# Fitting a nanobody to a ParB domain

How does a binder engage a surface where acids, arginines and hydrophobic side chains lie close together? Covering a charged group displaces its water, a cost that new interactions must repay. This is the problem posed by the target, a ParB N-terminal domain-containing protein from Actinomadura.

Target sequence: MRKAPIDTSQFIRLFLGRHVRAQLSPDLLGDPERGVEERFSTSRDVLGDLLTVWYATASGHQTEWNHPEAVTHTVRQASDVLKRWDRERRDTLDRLVRCFRAQDEPVQLVLPALALDDGRALILDGTHRAVAAYHAGVPVTALVYALRAPLSARMLPDLTHHLPRPGTPGGTL

Starting nanobody: DVQLQESGGGLVQAGGSLRLSCAASGSLSDFSVKGWWRQAPGKEREFVARIERDGTTVLADSVKGRFTISIDSAENTLALQMNRLKPEDTAVYYCFAGFFRAYWGQGTQVTVSS

Co-folded model of the target and the binder:
Amino acid sequence: MRKAPIDTSQFIRLFLGRHVRAQLSPDLLGDPERGVEERFSTSRDVLGDLLTVWYATASGHQTEWNHPEAVTHTVRQASDVLKRWDRERRDTLDRLVRCFRAQDEPVQLVLPALALDDGRALILDGTHRAVAAYHAGVPVTALVYALRAPLSARMLPDLTHHLPRPGTPGGTL
Amino acid sequence: DVQLQESGGGLVQAGGSLRLSCAASGSLSDFSVKGWWRQAPGKEREFVARIERDGTTVLADSVKGRFTISIDSAENTLALQMNRLKPEDTAVYYCFAGFFRAYWGQGTQVTVSS
């Protein structure tokens, strides 16, 4: 049975936490009718395409959103360089990978995200689980709640790193 | 992988019209968002128009009332009807489609002469 879609208020209540840096106050959300899109997939390839809030320098050193030359990572890219993340992040990922490989059922992910203007989704929470599930190579069920709102640096300063790049032939960003 | 190919660009006099088309190798109905961006020489890239899976359309203020975005489901093409063109509309126009990943076309040149 397909669940009813959630609205913006439910999105905020379900996913707002102390570790989510996005500012989702009503004055930043604009038109309350923009809503939340549910995006469902069982494809590992699709999971790998999700954008994360994990960053590194060009030399591969872990950094944060406020580094002017921060390099963005999709779930796939974060998995590809798993050993280059700091010890705390690596230990969490290693534990989750072991757990996911040990379970019989598909890994179920429920991921809050911002819908970008070009249709991509930027995960706001659950990045460790998403990257670990991808890295583990196990069956996945991903339910992404993509918030459609006017995007601004006040909402999430990370957005300056995820701008669309038209003019790149056939390119992914 | 989805491939996008623009067509319909060219040279047109101010006040004229052009219709851009974007053919997709995958079903456009599978994408959450599809639309057009443009980039004029020496300027930042600029959003033009998008249509969302639920039929919602959004147009940039600079083109509202002059441009219309639509999808031809039978031909699986995205279209941009551009009327009352101005020299300021001169740019390379890129179609895009997105669902988790964004795909972009190669671009088509539109030149509006005075």

Every structure and binding effect here is computed rather than measured. Numbering runs sequentially along each chain, without an antibody scheme. Each trial edits the working design, the best binder so far.

## The CDR1 and CDR3 face

Which direction does binding move with S32->T and F96->A? Sharply downward, by prediction, so both are discarded. Binder S32 hydrogen-bonds to target E37 and R39, while binder F96 rests against target D118. Threonine adds a methyl beside those hydrogen bonds, and alanine removes a ring. The variant has no reliable modelled placement, and either edit could be responsible.

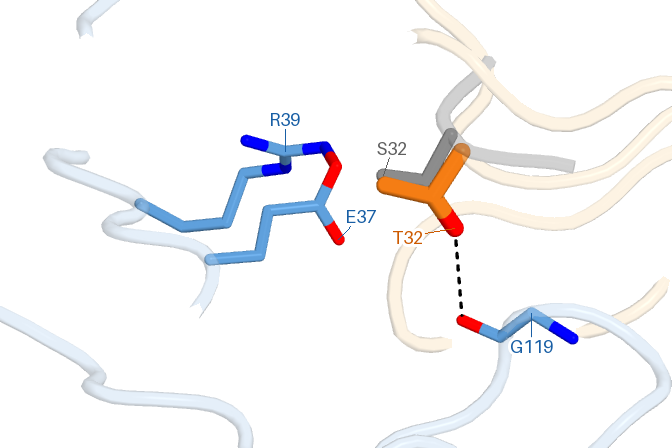
S32->T, with the old side chain gray, the new one orange, and target E37, R39 and G119 blue. Each close-up shows one of several predicted models, with close polar atoms joined by dashes; a bond that most other predictions lack is treated as absent in the text.

True or false: R101->L changes binding very little. False; predicted binding weakens, and R101 stays. This binder arginine lies against target D49 and forms a salt bridge with it, despite the like charge of nearby target R76. Leucine's placement is uncertain, but losing the bridge plausibly costs more than relieving the repulsion gains.

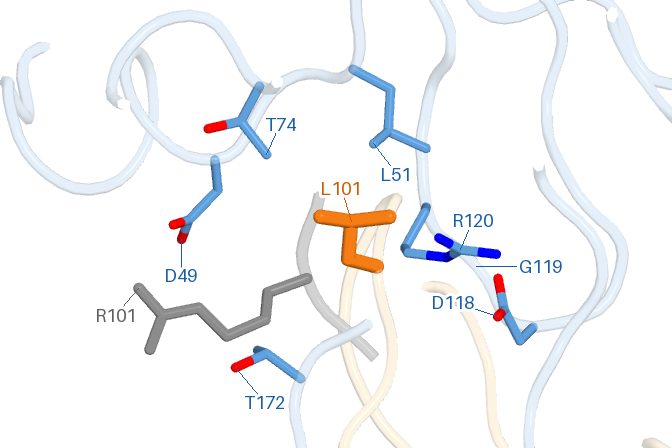
R101->L overlaid on the earlier pose, near target D49 and R120.

Does F100->D make a better or a worse binder? A much worse one, as computed, so F100 remains. Its ring meets target R39 and the hydrophobic V46, L50 and V144. No dependable pose emerges for aspartate, whose short, charged side chain probably suits that greasy patch poorly, even with an arginine nearby.

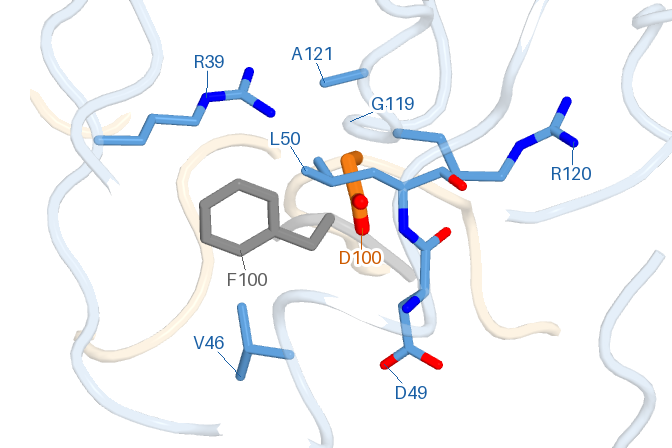
F100->D overlaid on the earlier pose, near target R39, V46 and L50.

Where do A97->N and G98->F take binding? Far downward in the prediction, and neither is kept. Both original residues graze target D118, and binder G98 also brushes target G119. The variant cannot be placed with confidence. Larger side chains may crowd this target turn or reshape CDR3.

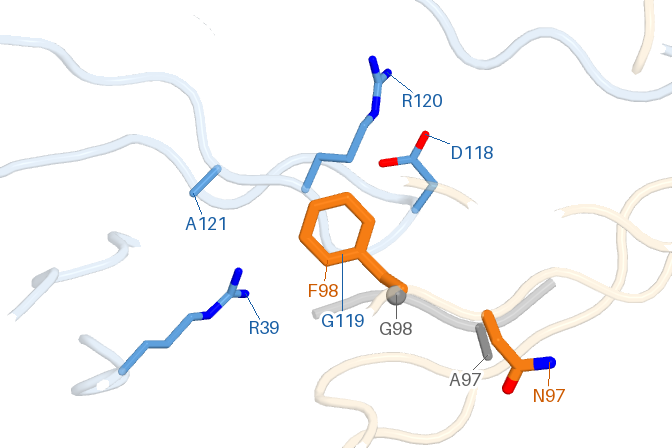
A97->N and G98->F overlaid on the earlier pose, near target D118 and G119.

Is it true that A102->N leaves binding about the same? No; predicted binding falls steeply, so alanine stays. Its methyl nestles against target D118 and R120. Asparagine could in principle hydrogen-bond to either, but the variant finds no convincing pose, suggesting that space is limited here.

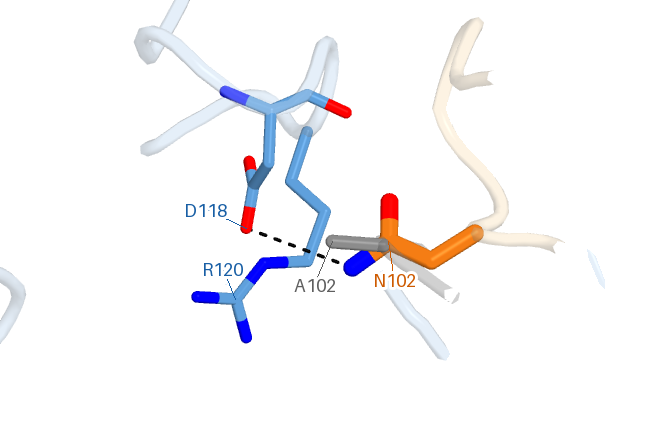
A102->N beside target D118 and R120.

## CDR2 and its neighboring loops

Is the binder better or worse with R50->W and F96->V? Far worse, by computation, and both are dropped. Binder R50 forms a salt bridge with target D117, though it lies near target R34. Tryptophan gives up that charge, while valine shrinks the side chain covering target D118. The new contacts are uncertain, and the two effects cannot be separated.

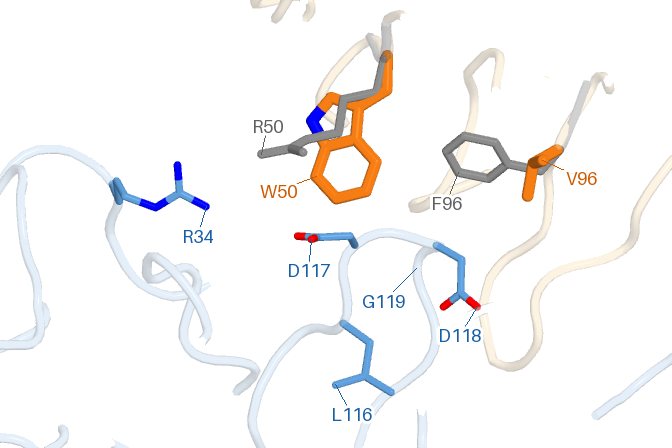
R50->W and F96->V overlaid on the earlier pose, near target R34, D117 and D118.

Which way does binding go with S32->R and A102->Y? Steeply down, as modelled, leaving the working design unchanged. No trustworthy pose results. Arginine brings a positive charge where serine bonds to target R39, and tyrosine puts a ring where a methyl meets target D118 and R120. Repulsion and crowding are both plausible.

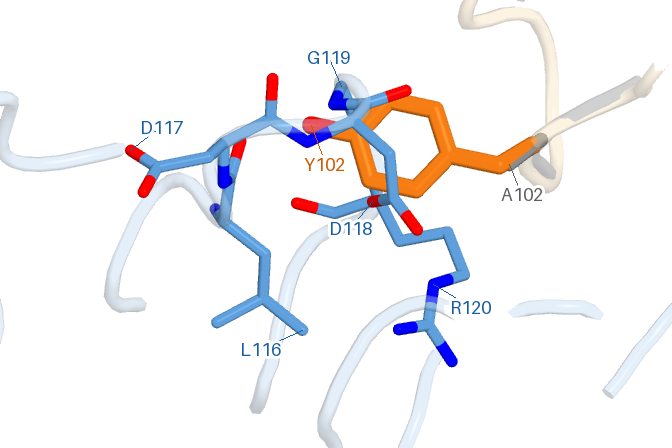
A102->Y overlaid on the earlier pose, near target D118 and R120.

True or false: E52->Y makes little difference. False; predicted binding improves, and Y52 joins the working design. A salt bridge to target R148 gives way to packing against the same residue. An aromatic ring can suit arginine's flat charged group, and probably costs less to dehydrate than glutamate.

Elsewhere, binder V58 gains contact with target E33, and binder R50 no longer sits close to target R34. Binder V33 loses its contact with target G119, and binder R53 its bridge to target E37, so the benefit may not be purely local.

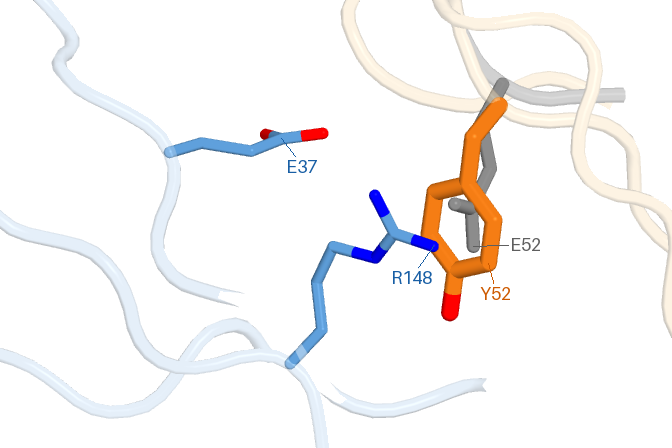
E52->Y with target E37 and R148.

Would S32->T with G98->L help or harm this new working design? The pair is predicted to harm it greatly and is set aside. Binder S32 now hydrogen-bonds only to target R39, and binder G98 skims target D118 and G119. The variant's pose is unresolved. Leucine may be too bulky, although threonine could also contribute.

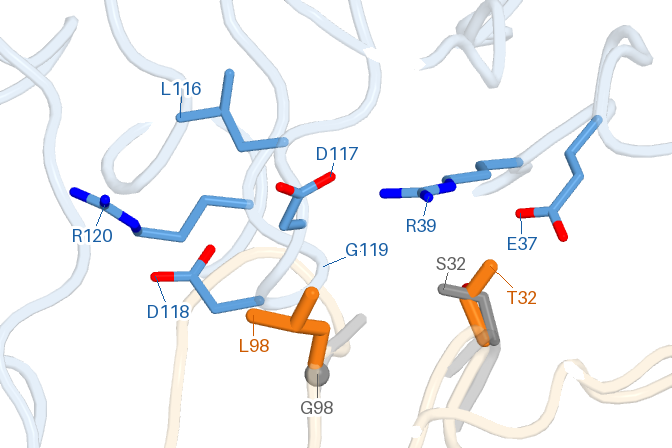
S32->T and G98->L overlaid on the earlier pose, near target R39, D118 and G119.

In which direction do V58->Q and R101->E push binding? Strongly downward, by prediction, so neither survives. Glutamine replaces the valine touching target E33, and glutamate reverses the charge paired with target D49. Repulsion between the acids is a reasonable guess, but there is no reliable pose, and neither edit is isolated.

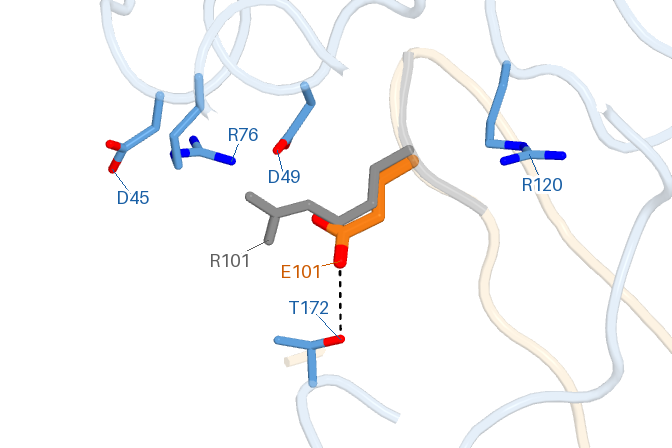
R101->E with target D49, R76 and R120.

True or false: binding barely changes with G98->N and F100->Y. False; computed binding deteriorates badly, and both are rejected. Binder F100 occupies its hydrophobic patch and shares a backbone hydrogen bond with target G119. Tyrosine might bury an unpaired hydroxyl, while asparagine might crowd the turn that glycine skims. The variant's placement is too uncertain to tell.

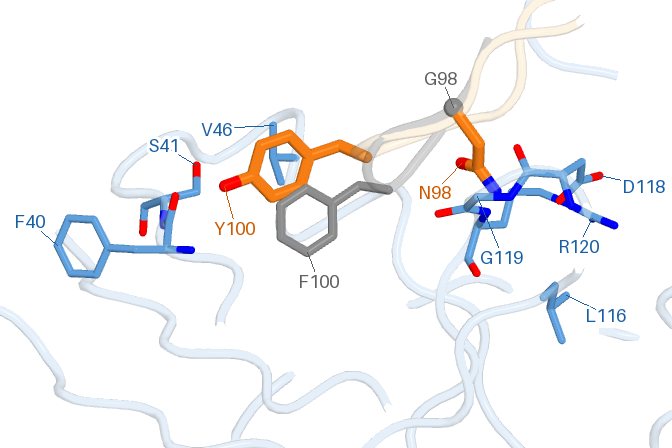
G98->N and F100->Y overlaid on the earlier pose, near target V46, D118 and G119.

Do V58->R and A102->Q yield a better or a worse binder? A far worse one is predicted, so neither is adopted. The original residues touch target E33 and target D118 and R120, respectively, while their replacements cannot be placed reliably. The result fits a preference for a small residue at binder position 102, though arginine may share the blame.

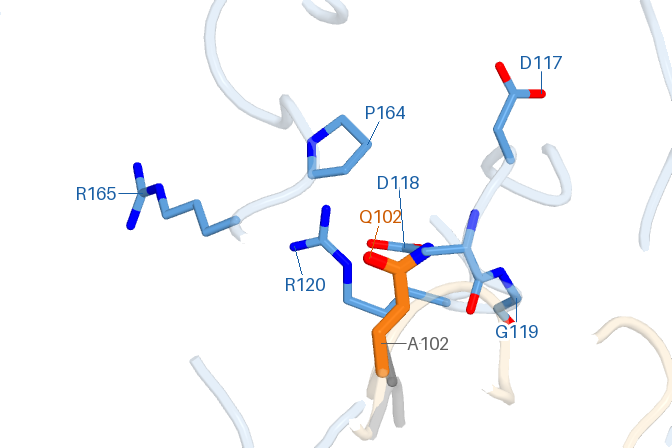
A102->Q overlaid on the earlier pose, near target D118 and R120.

## Around target R39 and the D117 turn

How does binding move with R50->Y and F99->W? Far downward, as computed, and the working design stands. Tyrosine cannot keep the salt bridge to target D117, and tryptophan enlarges the ring lying against target R39. Without a credible pose, lost charge and added bulk both remain candidate explanations.

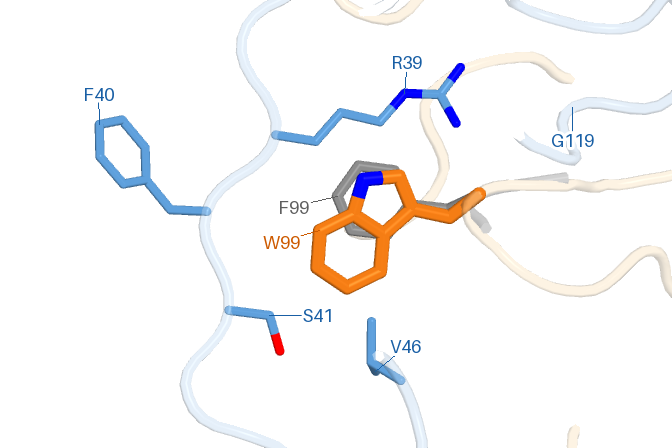
F99->W with target R39, S41 and V46.

Is it true that S32->P and G98->A have little effect? No; predicted binding improves greatly, and both are carried forward. Proline trades serine's hydrogen bond to target R39 for packing, while alanine turns a glancing touch on target G119 into a firm contact. Binder V33 regains target G119, binder W37 meets target D117, and binder R50 reaches target A149. Binder R101 is also no longer close to target R76.

Both edits restrict backbone motion, which may hold the loops ready to bind, and a methyl may fit where larger groups cannot. The credit belongs to the pair.

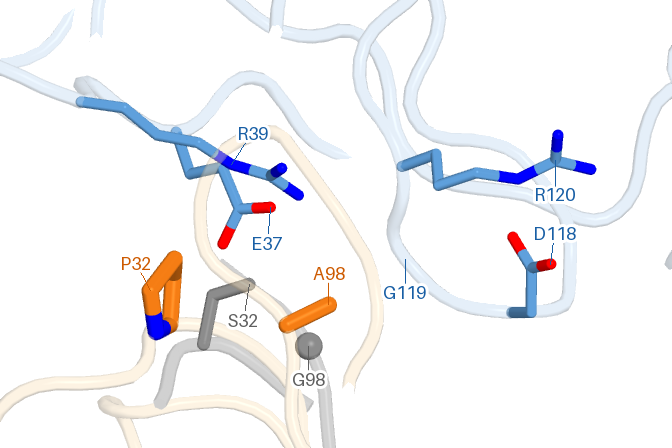
S32->P and G98->A with target E37, R39 and G119.

Are V33->I and R50->S a change for better or worse? Much worse, by prediction, so both are left behind. Isoleucine touches target G119 just as valine does. Serine makes no lasting contact, forfeiting arginine's bridge to target D117 along with its packing on target A149 and hydrogen bond to that backbone. Binder V58 also loses target E33, and binder R101 again nears target R76. Losing R50 looks the likelier cause, though this trial does not isolate it.

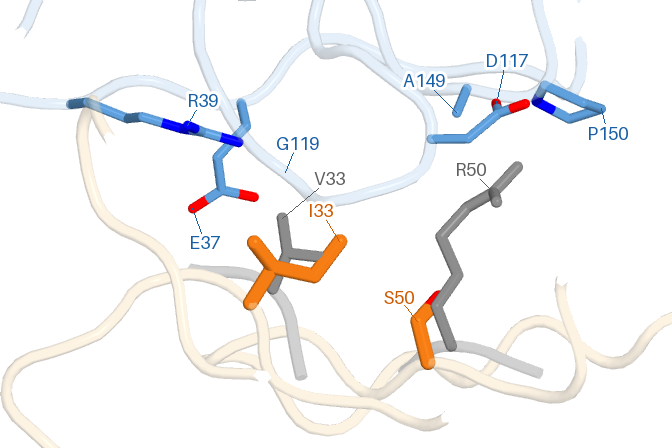
V33->I and R50->S with target D117, G119 and A149.

Which direction does binding take with V58->D and F99->L? Upward, as modelled, and both enter the working design. Binder position 58 exchanges packing on target E33 for a salt bridge with target R34. Leucine retains the packing and backbone hydrogen bond with target R39 but gives up target S41 and V46, while binder F100 picks up S41.

Binder R50 stops packing on target A149, hydrogen-bonds to the backbone of target D117, and again lies near target R34. The new aspartate may offset those neighboring positive charges, but neither edit is tested alone.

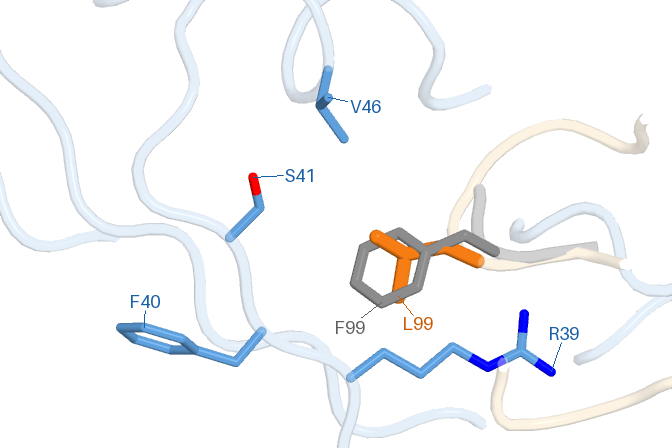
F99->L with target R39, S41 and V46.

## The whole interface

The best design carries S32->P, E52->Y, V58->D, G98->A and F99->L. It is predicted to bind far better than the starting nanobody, with a confidently modelled interface.

Final sequence: DVQLQESGGGLVQAGGSLRLSCAASGSLSDFPVKGWWRQAPGKEREFVARIYRDGTTDLADSVKGRFTISIDSAENTLALQMNRLKPEDTAVYYCFAALFRAYWGQGTQVTVSS

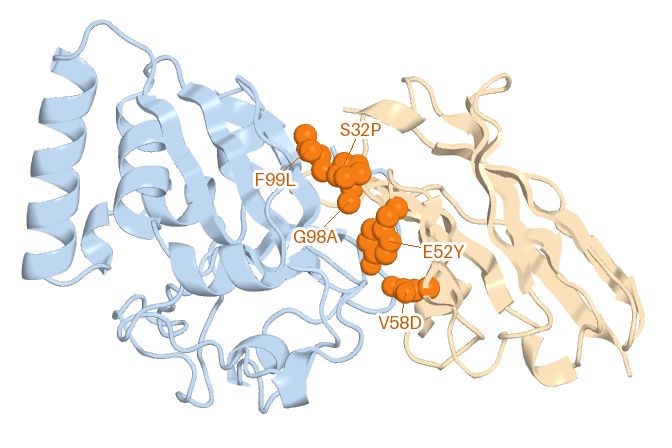
The final complex, with the target pale blue, the binder pale orange, and side chains that differ from the start as orange spheres.

The predictions favor a hydrophobic anchor surrounded by closely fitting residues and matched charges. Binder F100 is that anchor, against target V46, L47, L50, A142 and V144. Single edits support keeping it, along with a small A102 beside target D118 and R120, a positive R101 at target D49, and an aromatic Y52 on target R148.

Paired edits give less direct support to binder P32 and L99 against target R39, A98 against target G119, and F96 against target D118. They also favor a base at binder position 50 for target D117 and an acid at 58 for target R34. The changes to avoid in the binder are an acid at 100, loss of the positive charge at 101 or probably 50, and side chains larger than alanine at 102 or probably 98.